Researcher: The target is hemolysin from Brevundimonas: MTIRTPGGDAAFKACKVEDYQAYVGRNRSTVPSAPEGQTFRVLCTSCASTMDYRENRVNFVYDEASGVIQQVKCG

The starting binder is an antibody Fv: VH: EVQLVESGGGLIQPGGSLRLSCVVSGFTFSSYFMSWIRQAPGKGLEWVSVIFTVGLTYYADSVKGRFTISRDSSQNTLYLQMNSLRAEDTAVYYCARQHNYFDAWGQGTLVTVSS VL: DIQMTQSPSPLSASVGDRVTITCQASQDIIKFLNWYQQKPGKAPKLLIHDATKLQAGVPSRFSGSGSGTDFTFTISSLQPEDIATYYCQQSFGYSYTFGGGTKVEIK

Modelled complex:
Amino acid sequence: MTIRTPGGDAAFKACKVEDYQAYVGRNRSTVPSAPEGQTFRVLCTSCASTMDYRENRVNFVYDEASGVIQQVKCG
Amino acid sequence: EVQLVESGGGLIQPGGSLRLSCVVSGFTFSSYFMSWIRQAPGKGLEWVSVIFTVGLTYYADSVKGRFTISRDSSQNTLYLQMNSLRAEDTAVYYCARQHNYFDAWGQGTLVTVSS
Amino acid sequence: DIQMTQSPSPLSASVGDRVTITCQASQDIIKFLNWYQQKPGKAPKLLIHDATKLQAGVPSRFSGSGSGTDFTFTISSLQPEDIATYYCQQSFGYSYTFGGGTKVEIK
């Protein structure tokens, strides 16, 4: 499943939750490769995560039991 | 066999409250989003509310602040608490199983809000 | 909320006709659009999800196409049992809004 990302041609592309919230309710396996300028991270609701924050990282937070994405967050 | 059975509908006066129940079976309830969808007599479908597997909830603007969706996974039951009911809330209320589309529906329960 | 506009409504056709229903979204929803059939007195039934994906057990005469804002639902050869109201529904946002419905009748 391919999702179109709004935005320009910038080498750095800040995370905007609105661009990816349509993945909420889908299985974590449907998350595509990140577009240029962004990084994606797929993590479960109970999983440990790094303490760093990245403006261009999109986090797809899934329910470990079901594999279903619950939230999309920046950081 | 997937089954969803709504109950709790009835006749209520404006300003009143009612709690709908939806008992489910035949699937792992805690692994699905669940929604309420309603249909006023002779009208189209209107999505009302959703509850996620981690307990997050969302509502249509028409019911925000008046309706509360909840679930009790130990009882395999979805609820809709409806407060401050209005005539325009008159509808058949369906519960539906979902991730991002509604692939199983109950047969509905009628709520009539009338003086 | 994302608004969904269906046309035509209602629609009359003969058995064997190709029936086409369109659905337009108020914003780009990519392909996150689903189609449901509702027969009188019955709960809705999912036919197509993600614009084009036929649900298991649904006859192949039903199909969907489109992306972005414009979507089409087609019955290739209308059968008497296809008399129903058809709804589109978007799943792009957290509000899962439906179109107004298209009642399909035999003339």

Which site are we discussing?

Modeller: One stretch of the target includes Glu18, Asp19 and Gln21 through Arg26; another includes Asp63, Ser66 and Val68 through Gln70. Structures and binding outcomes here are computed estimates, not measurements. The starting antibody has no reliably predicted placement. HC and LC mark its heavy- and light-chain residues, numbered sequentially along each chain, and the incumbent is the best design so far.

Researcher: Does LC Phe32Leu/LC Asp50Gly improve binding, or is it a liability?

Modeller: It's a predicted liability. CDR-L1 loses an aromatic ring and CDR-L2 a negative charge, but neither design docks convincingly, so contacts cannot explain why.

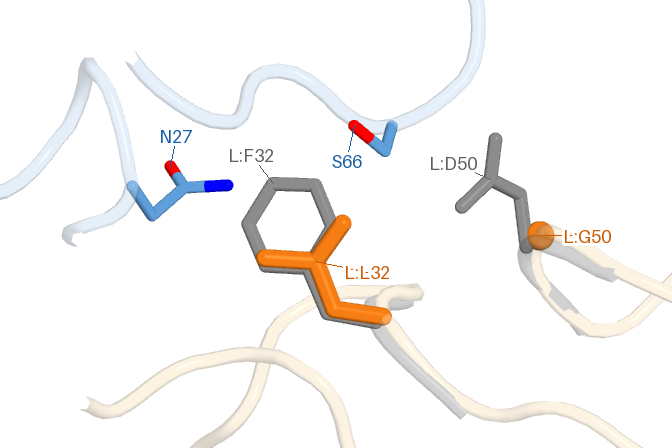
LC Phe32Leu/LC Asp50Gly with target Asn27 and Ser66, showing old side chains in gray, new ones in orange and target residues in blue. These views use one predicted model apiece and draw its polar contacts as dashes; some don't hold up in repeat predictions, and the text doesn't count them.

Researcher: Relative to the incumbent, is HC Phe33Leu/HC Asn100Leu tighter or looser?

Modeller: Looser, in the prediction. Leucine replaces a ring in CDR-H1 and a polar amide in CDR-H3, with still no dependable interface to interpret.

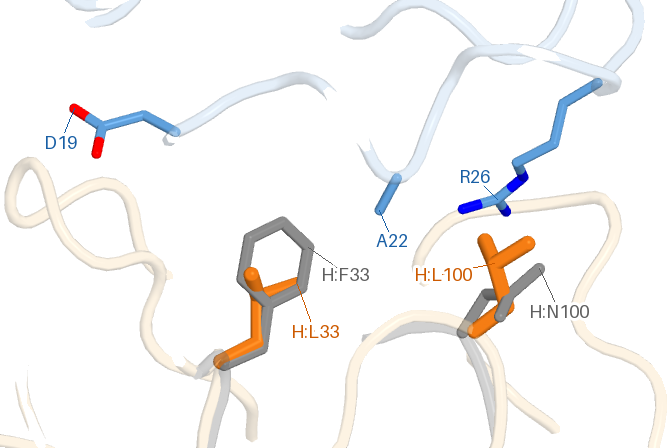
HC Phe33Leu/HC Asn100Leu with target Asp19, Ala22 and Arg26.

Researcher: Does the LC Phe32Trp/LC Tyr94Thr variant outperform the incumbent?

Modeller: No, it is predicted to underperform. The CDR-L1 ring grows while CDR-L3 loses one, and placement remains too uncertain to blame either swap.

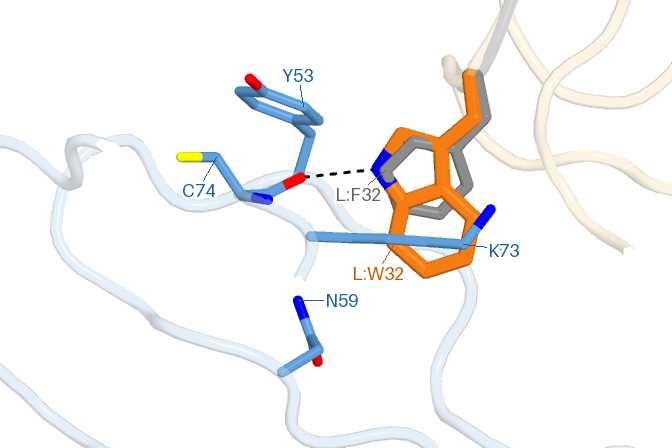
LC Phe32Trp with target Tyr53, Asn59, Lys73 and Cys74.

Researcher: Does binding survive HC Ser30Asn/LC Phe32Leu intact?

Modeller: No, modelled binding weakens. CDR-H1 gains an amide, and the docking stays unresolved. Every variant replacing LC Phe32 so far fares worse, though always alongside another swap.

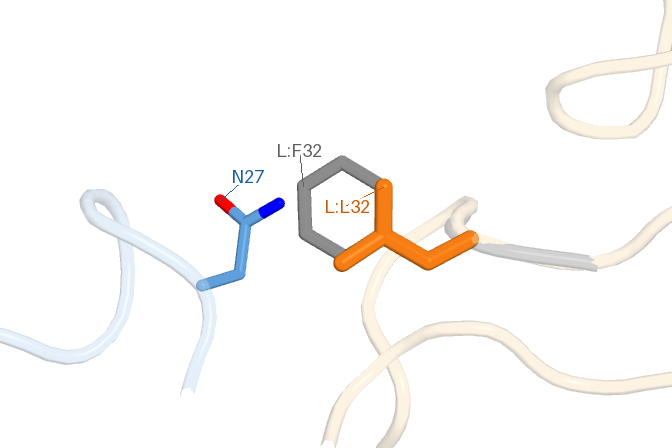
LC Phe32Leu with target Asn27.

Researcher: What does HC Gln98Tyr/LC Ile30Gly do to binding strength?

Modeller: Predicted strength increases, and this becomes the incumbent. A definite pose emerges, with HC Tyr98 in CDR-H3 resting against target Gly25. Glycine leaves its backbone exposed, which may suit a flat ring. LC Gly30 in CDR-L1 makes no consistent contact, but removing bulk there could also contribute.

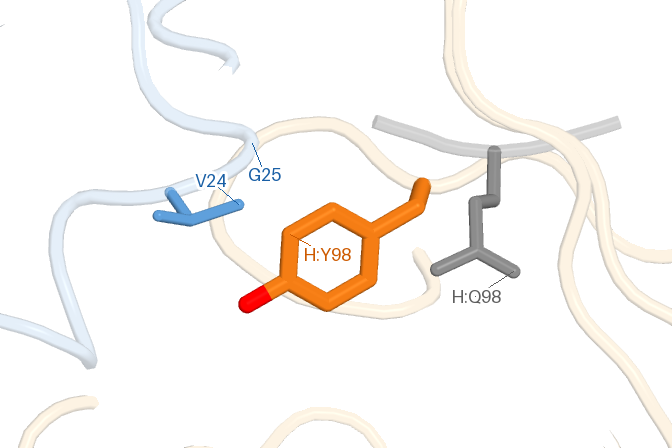
HC Gln98Tyr with target Val24 and Gly25.

Researcher: Up, down or flat: binding after HC Tyr58Lys/LC Gly30Arg?

Modeller: Sharply down, as computed. Neither original residue, in CDR-H2 or CDR-L1, holds onto the target, yet the pose becomes uncertain. Added positive charge may be unwelcome, though the contacts do not establish that.

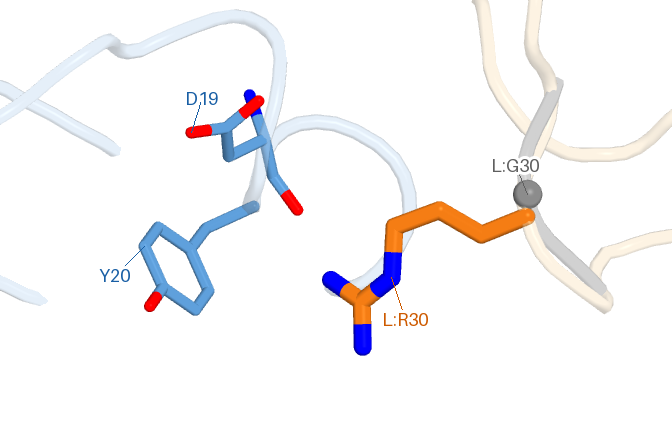
LC Gly30Arg overlaid near target Asp19 and Tyr20.

Researcher: Is LC Phe32Tyr/LC Phe92Ser an improvement or a liability?

Modeller: A large predicted liability. In the incumbent, LC Phe32 lies against target Ala22 and Arg26, and LC Phe92 in CDR-L3 against target Glu18. Adding a hydroxyl to one ring while removing the other leaves no reliable pose, and their effects cannot be separated.

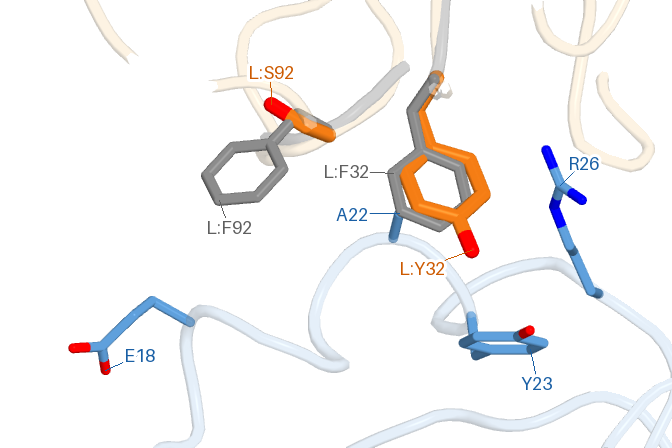
LC Phe32Tyr/LC Phe92Ser overlaid near target Glu18, Ala22, Tyr23 and Arg26.

Researcher: Is LC Asp50Tyr/LC Tyr94Leu a tighter or looser binder?

Modeller: Much looser, by prediction. LC Asp50 forms a salt bridge with target Arg26, and LC Tyr94 leans on target Val24; the variant has no settled placement. Tyrosine cannot supply the countercharge, a plausible cause, although the lost CDR-L3 ring may matter too.

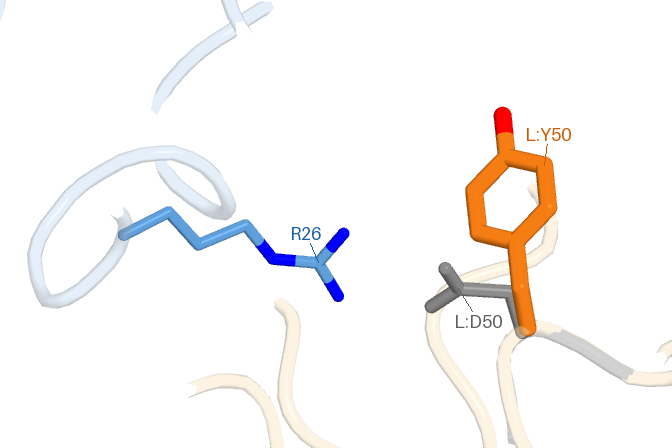
LC Asp50Tyr overlaid near target Arg26.

Researcher: Does HC Asn100Gly/LC Phe92Ser outperform the incumbent?

Modeller: Yes, by a wide predicted margin, and both swaps carry forward. HC Asn100's packing against target Arg26 gives way to glycine grazing target Gly25 and Arg26. LC Ser92 only brushes target Glu18, Gln21 and Ala22, while HC Thr53 in CDR-H2 gains contact with target Val68. Smaller side chains may let the antibody seat better. LC Phe92Ser also belongs to an earlier losing pair, so it cannot simply take the credit.

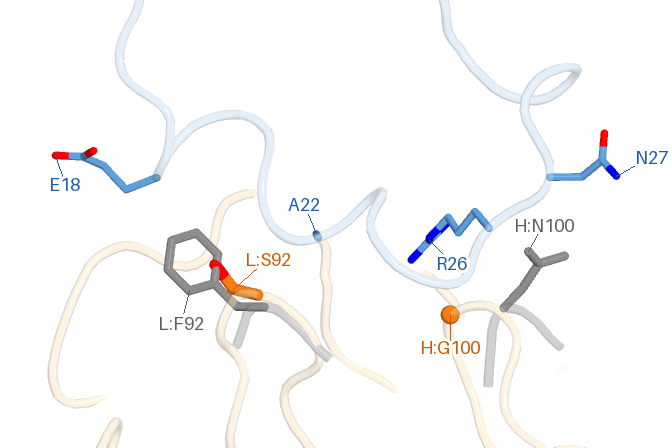
HC Asn100Gly/LC Phe92Ser with target Glu18, Ala22, Arg26 and Asn27.

Researcher: Does binding come through HC Ser30Asp/LC Ser92Asp intact?

Modeller: No, it is expected to weaken greatly, and the pose loses definition. HC Ser30 lightly meets target Ser66, while LC Ser92 sits beside target Glu18. An aspartate could repel that glutamate, though neither swap is isolated.

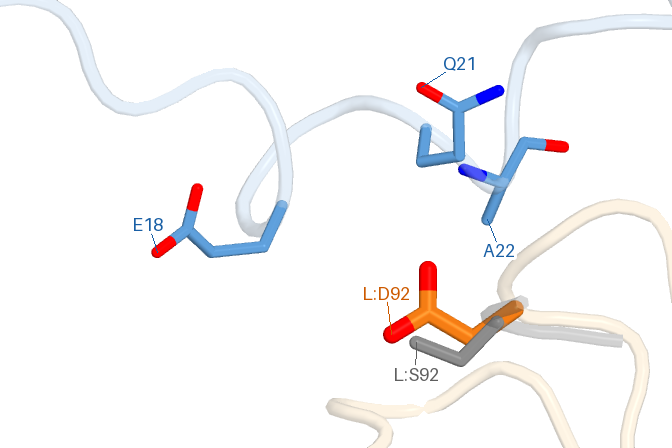
LC Ser92Asp overlaid near target Glu18, Gln21 and Ala22.

Researcher: How does HC Phe52His/LC Ser91Gly affect binding strength?

Modeller: Computed strength falls steeply. HC Phe52 in CDR-H2 presses against target Val24 and Gln70, whereas LC Ser91 in CDR-L3 just skims target Ala22 and Arg26. The variant has no convincing placement. Smaller, more polar histidine may cover the valine poorly, and glycine may loosen its loop.

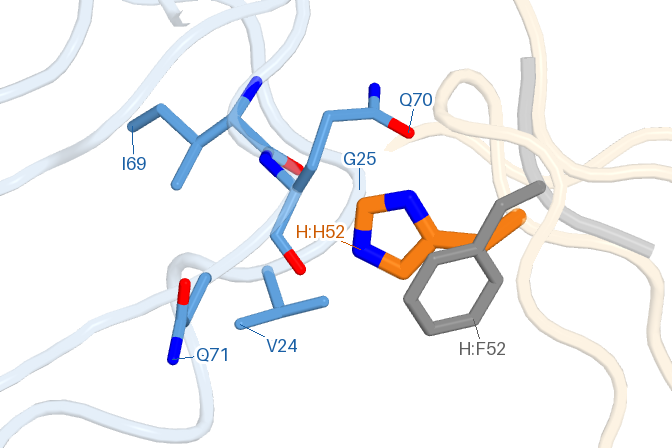
HC Phe52His overlaid near target Val24, Gly25 and Gln70.

Researcher: After HC Tyr98Leu, is binding up, down or flat?

Modeller: Far down, in the model. The ring against target Gly25 goes, and so does the defined pose. This lone swap suggests that hydrophobicity is insufficient here: branched leucine apparently cannot stand in for flat tyrosine.

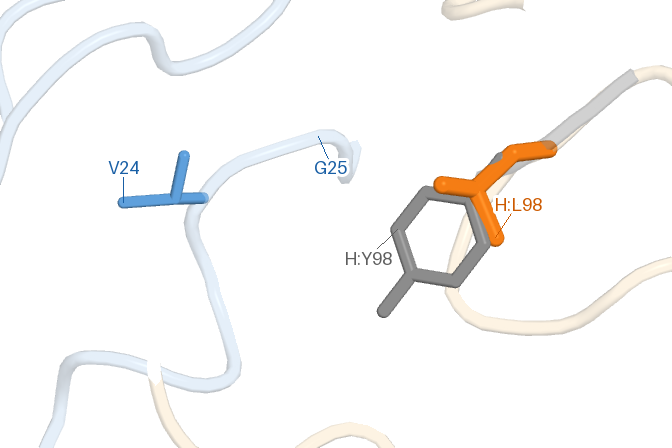
HC Tyr98Leu overlaid near target Val24 and Gly25.

Researcher: Does LC Gly93Ile help binding or harm it?

Modeller: It improves predicted binding and joins the incumbent. Neither residue at this CDR-L3 position contacts the target consistently. However, neighbouring LC Ser92 gains a backbone-to-backbone hydrogen bond with target Ala22, while LC Tyr94 loses its contact with target Gln21. Replacing flexible glycine may hold the loop in a more useful shape.

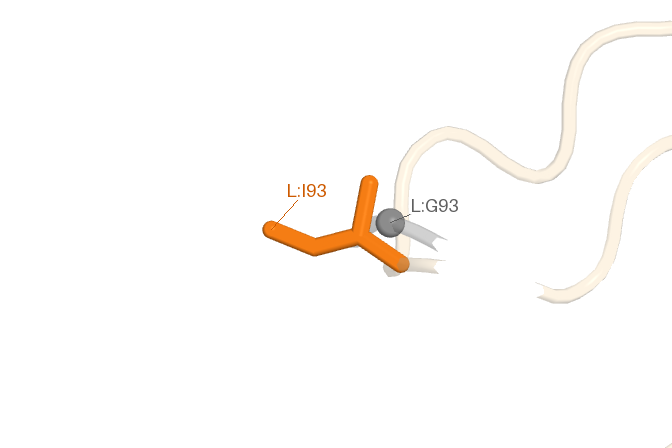
LC Gly93Ile, with no target residue close enough to draw.

Researcher: Is the HC Ser30Thr/HC Tyr98Gly variant tighter or looser?

Modeller: Far looser, as modelled. HC Ser30's light contact with target Ser66 disappears, as do HC Tyr98's, by now slight, with target Val24 and Gly25. The antibody shifts: HC Leu56 meets target Gln71, and HC His99 hydrogen-bonds to the target's Val24 backbone. Meanwhile HC Phe33 leaves target Val68, and HC Thr53 loses hydrogen bonds to target Asp63 and Ser66. Together with the leucine result, this suggests HC Tyr98 helps position the other loops.

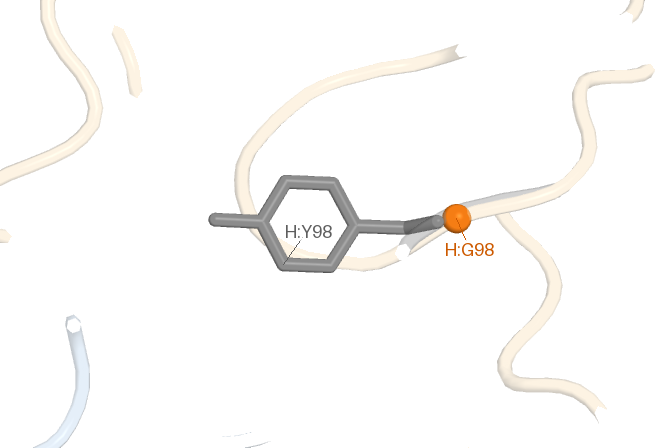
HC Tyr98Gly, with no target residue close enough to draw.

Researcher: Does HC Ser31Tyr/LC Phe32Tyr beat the incumbent?

Modeller: No, predicted binding is on par, so the incumbent stays. In CDR-H1, HC Tyr31 rests on target Ser66, where serine only grazes target Ser66 and Val68. LC Tyr32 keeps target Ala22 but loses target Tyr23 and Arg26. A gain and a loss may cancel.

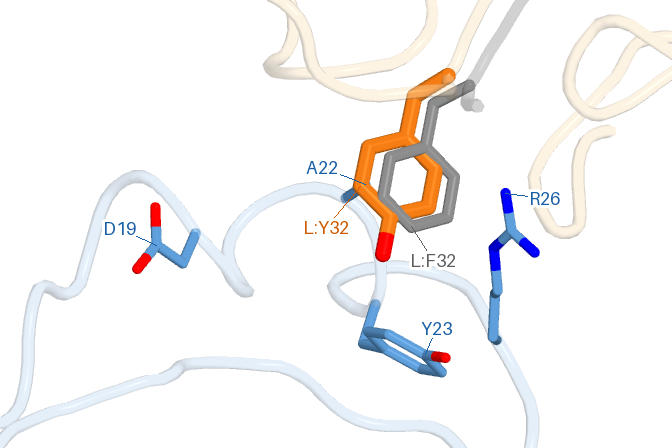
LC Phe32Tyr with target Asp19, Ala22, Tyr23 and Arg26.

Researcher: Does binding survive HC Phe33Ala intact?

Modeller: No, predicted binding weakens severely. The ring spans target Val24, Gly25, Val68 and Gln70, while alanine holds none of them. The pose moves, bringing HC Phe52 against target Gly25 and costing HC Thr53 its packing with target Ser66. A large side chain seems necessary to bridge the site's two stretches.

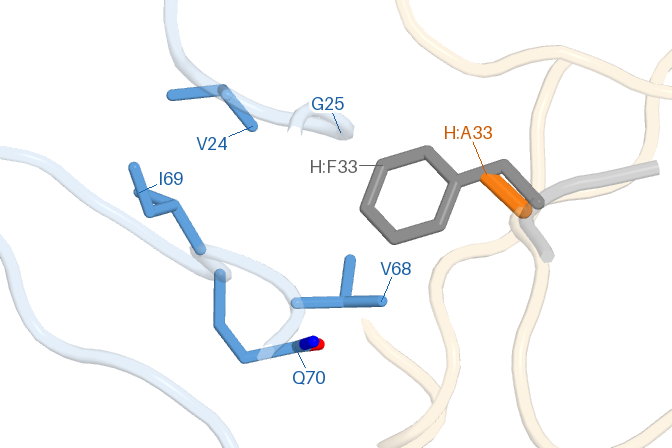
HC Phe33Ala with target Val24, Gly25, Val68 and Gln70.

Researcher: Which design is best overall?

Modeller: The one carrying HC Gln98Tyr/HC Asn100Gly/LC Ile30Gly/LC Phe92Ser/LC Gly93Ile, with a confidently modelled interface and far better predicted binding than the start: VH: EVQLVESGGGLIQPGGSLRLSCVVSGFTFSSYFMSWIRQAPGKGLEWVSVIFTVGLTYYADSVKGRFTISRDSSQNTLYLQMNSLRAEDTAVYYCARYHGYFDAWGQGTLVTVSS VL: DIQMTQSPSPLSASVGDRVTITCQASQDIGKFLNWYQQKPGKAPKLLIHDATKLQAGVPSRFSGSGSGTDFTFTISSLQPEDIATYYCQQSSIYSYTFGGGTKVEIK

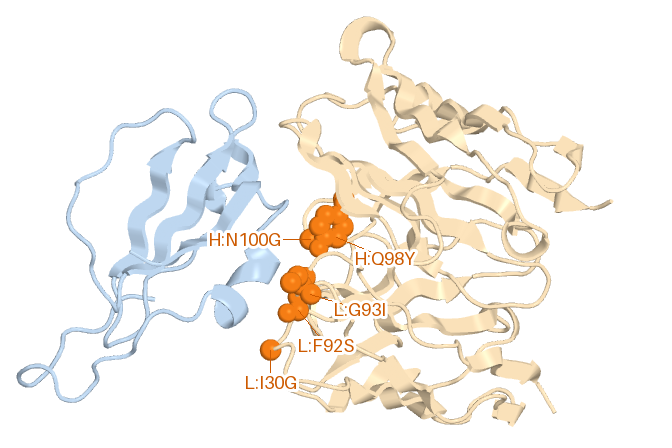
The final complex, with the target pale blue, the binder pale orange and side chains that differ from the start as orange spheres.

Researcher: What does this target want from a binder?

Modeller: The predictions favor hydrophobic rings at HC Phe33 and HC Phe52 over target Val24 and Gln70, supported by HC Tyr98 near target Gly25. Beside them, small, polar HC Thr53 hydrogen-bonds to target Asp63, Ser66 and Gln70, and HC Val54 adds packing and a backbone hydrogen bond to target Gln70, though neither position is varied. On the other side, they favor LC Phe32 against target Ala22, Tyr23 and Arg26, and acidic LC Asp50 paired with that arginine.

They also favor small residues at HC Gly100 and LC Ser92, taken together, and LC Ile93 beside the backbone bond to target Ala22. The clearest things to avoid are removing the HC Phe33 or HC Tyr98 rings. Paired swaps argue, less directly, against losing the salt bridge, making HC Phe52 more polar, placing an acid beside target Glu18, or adding positive charges at HC Tyr58 and LC Gly30.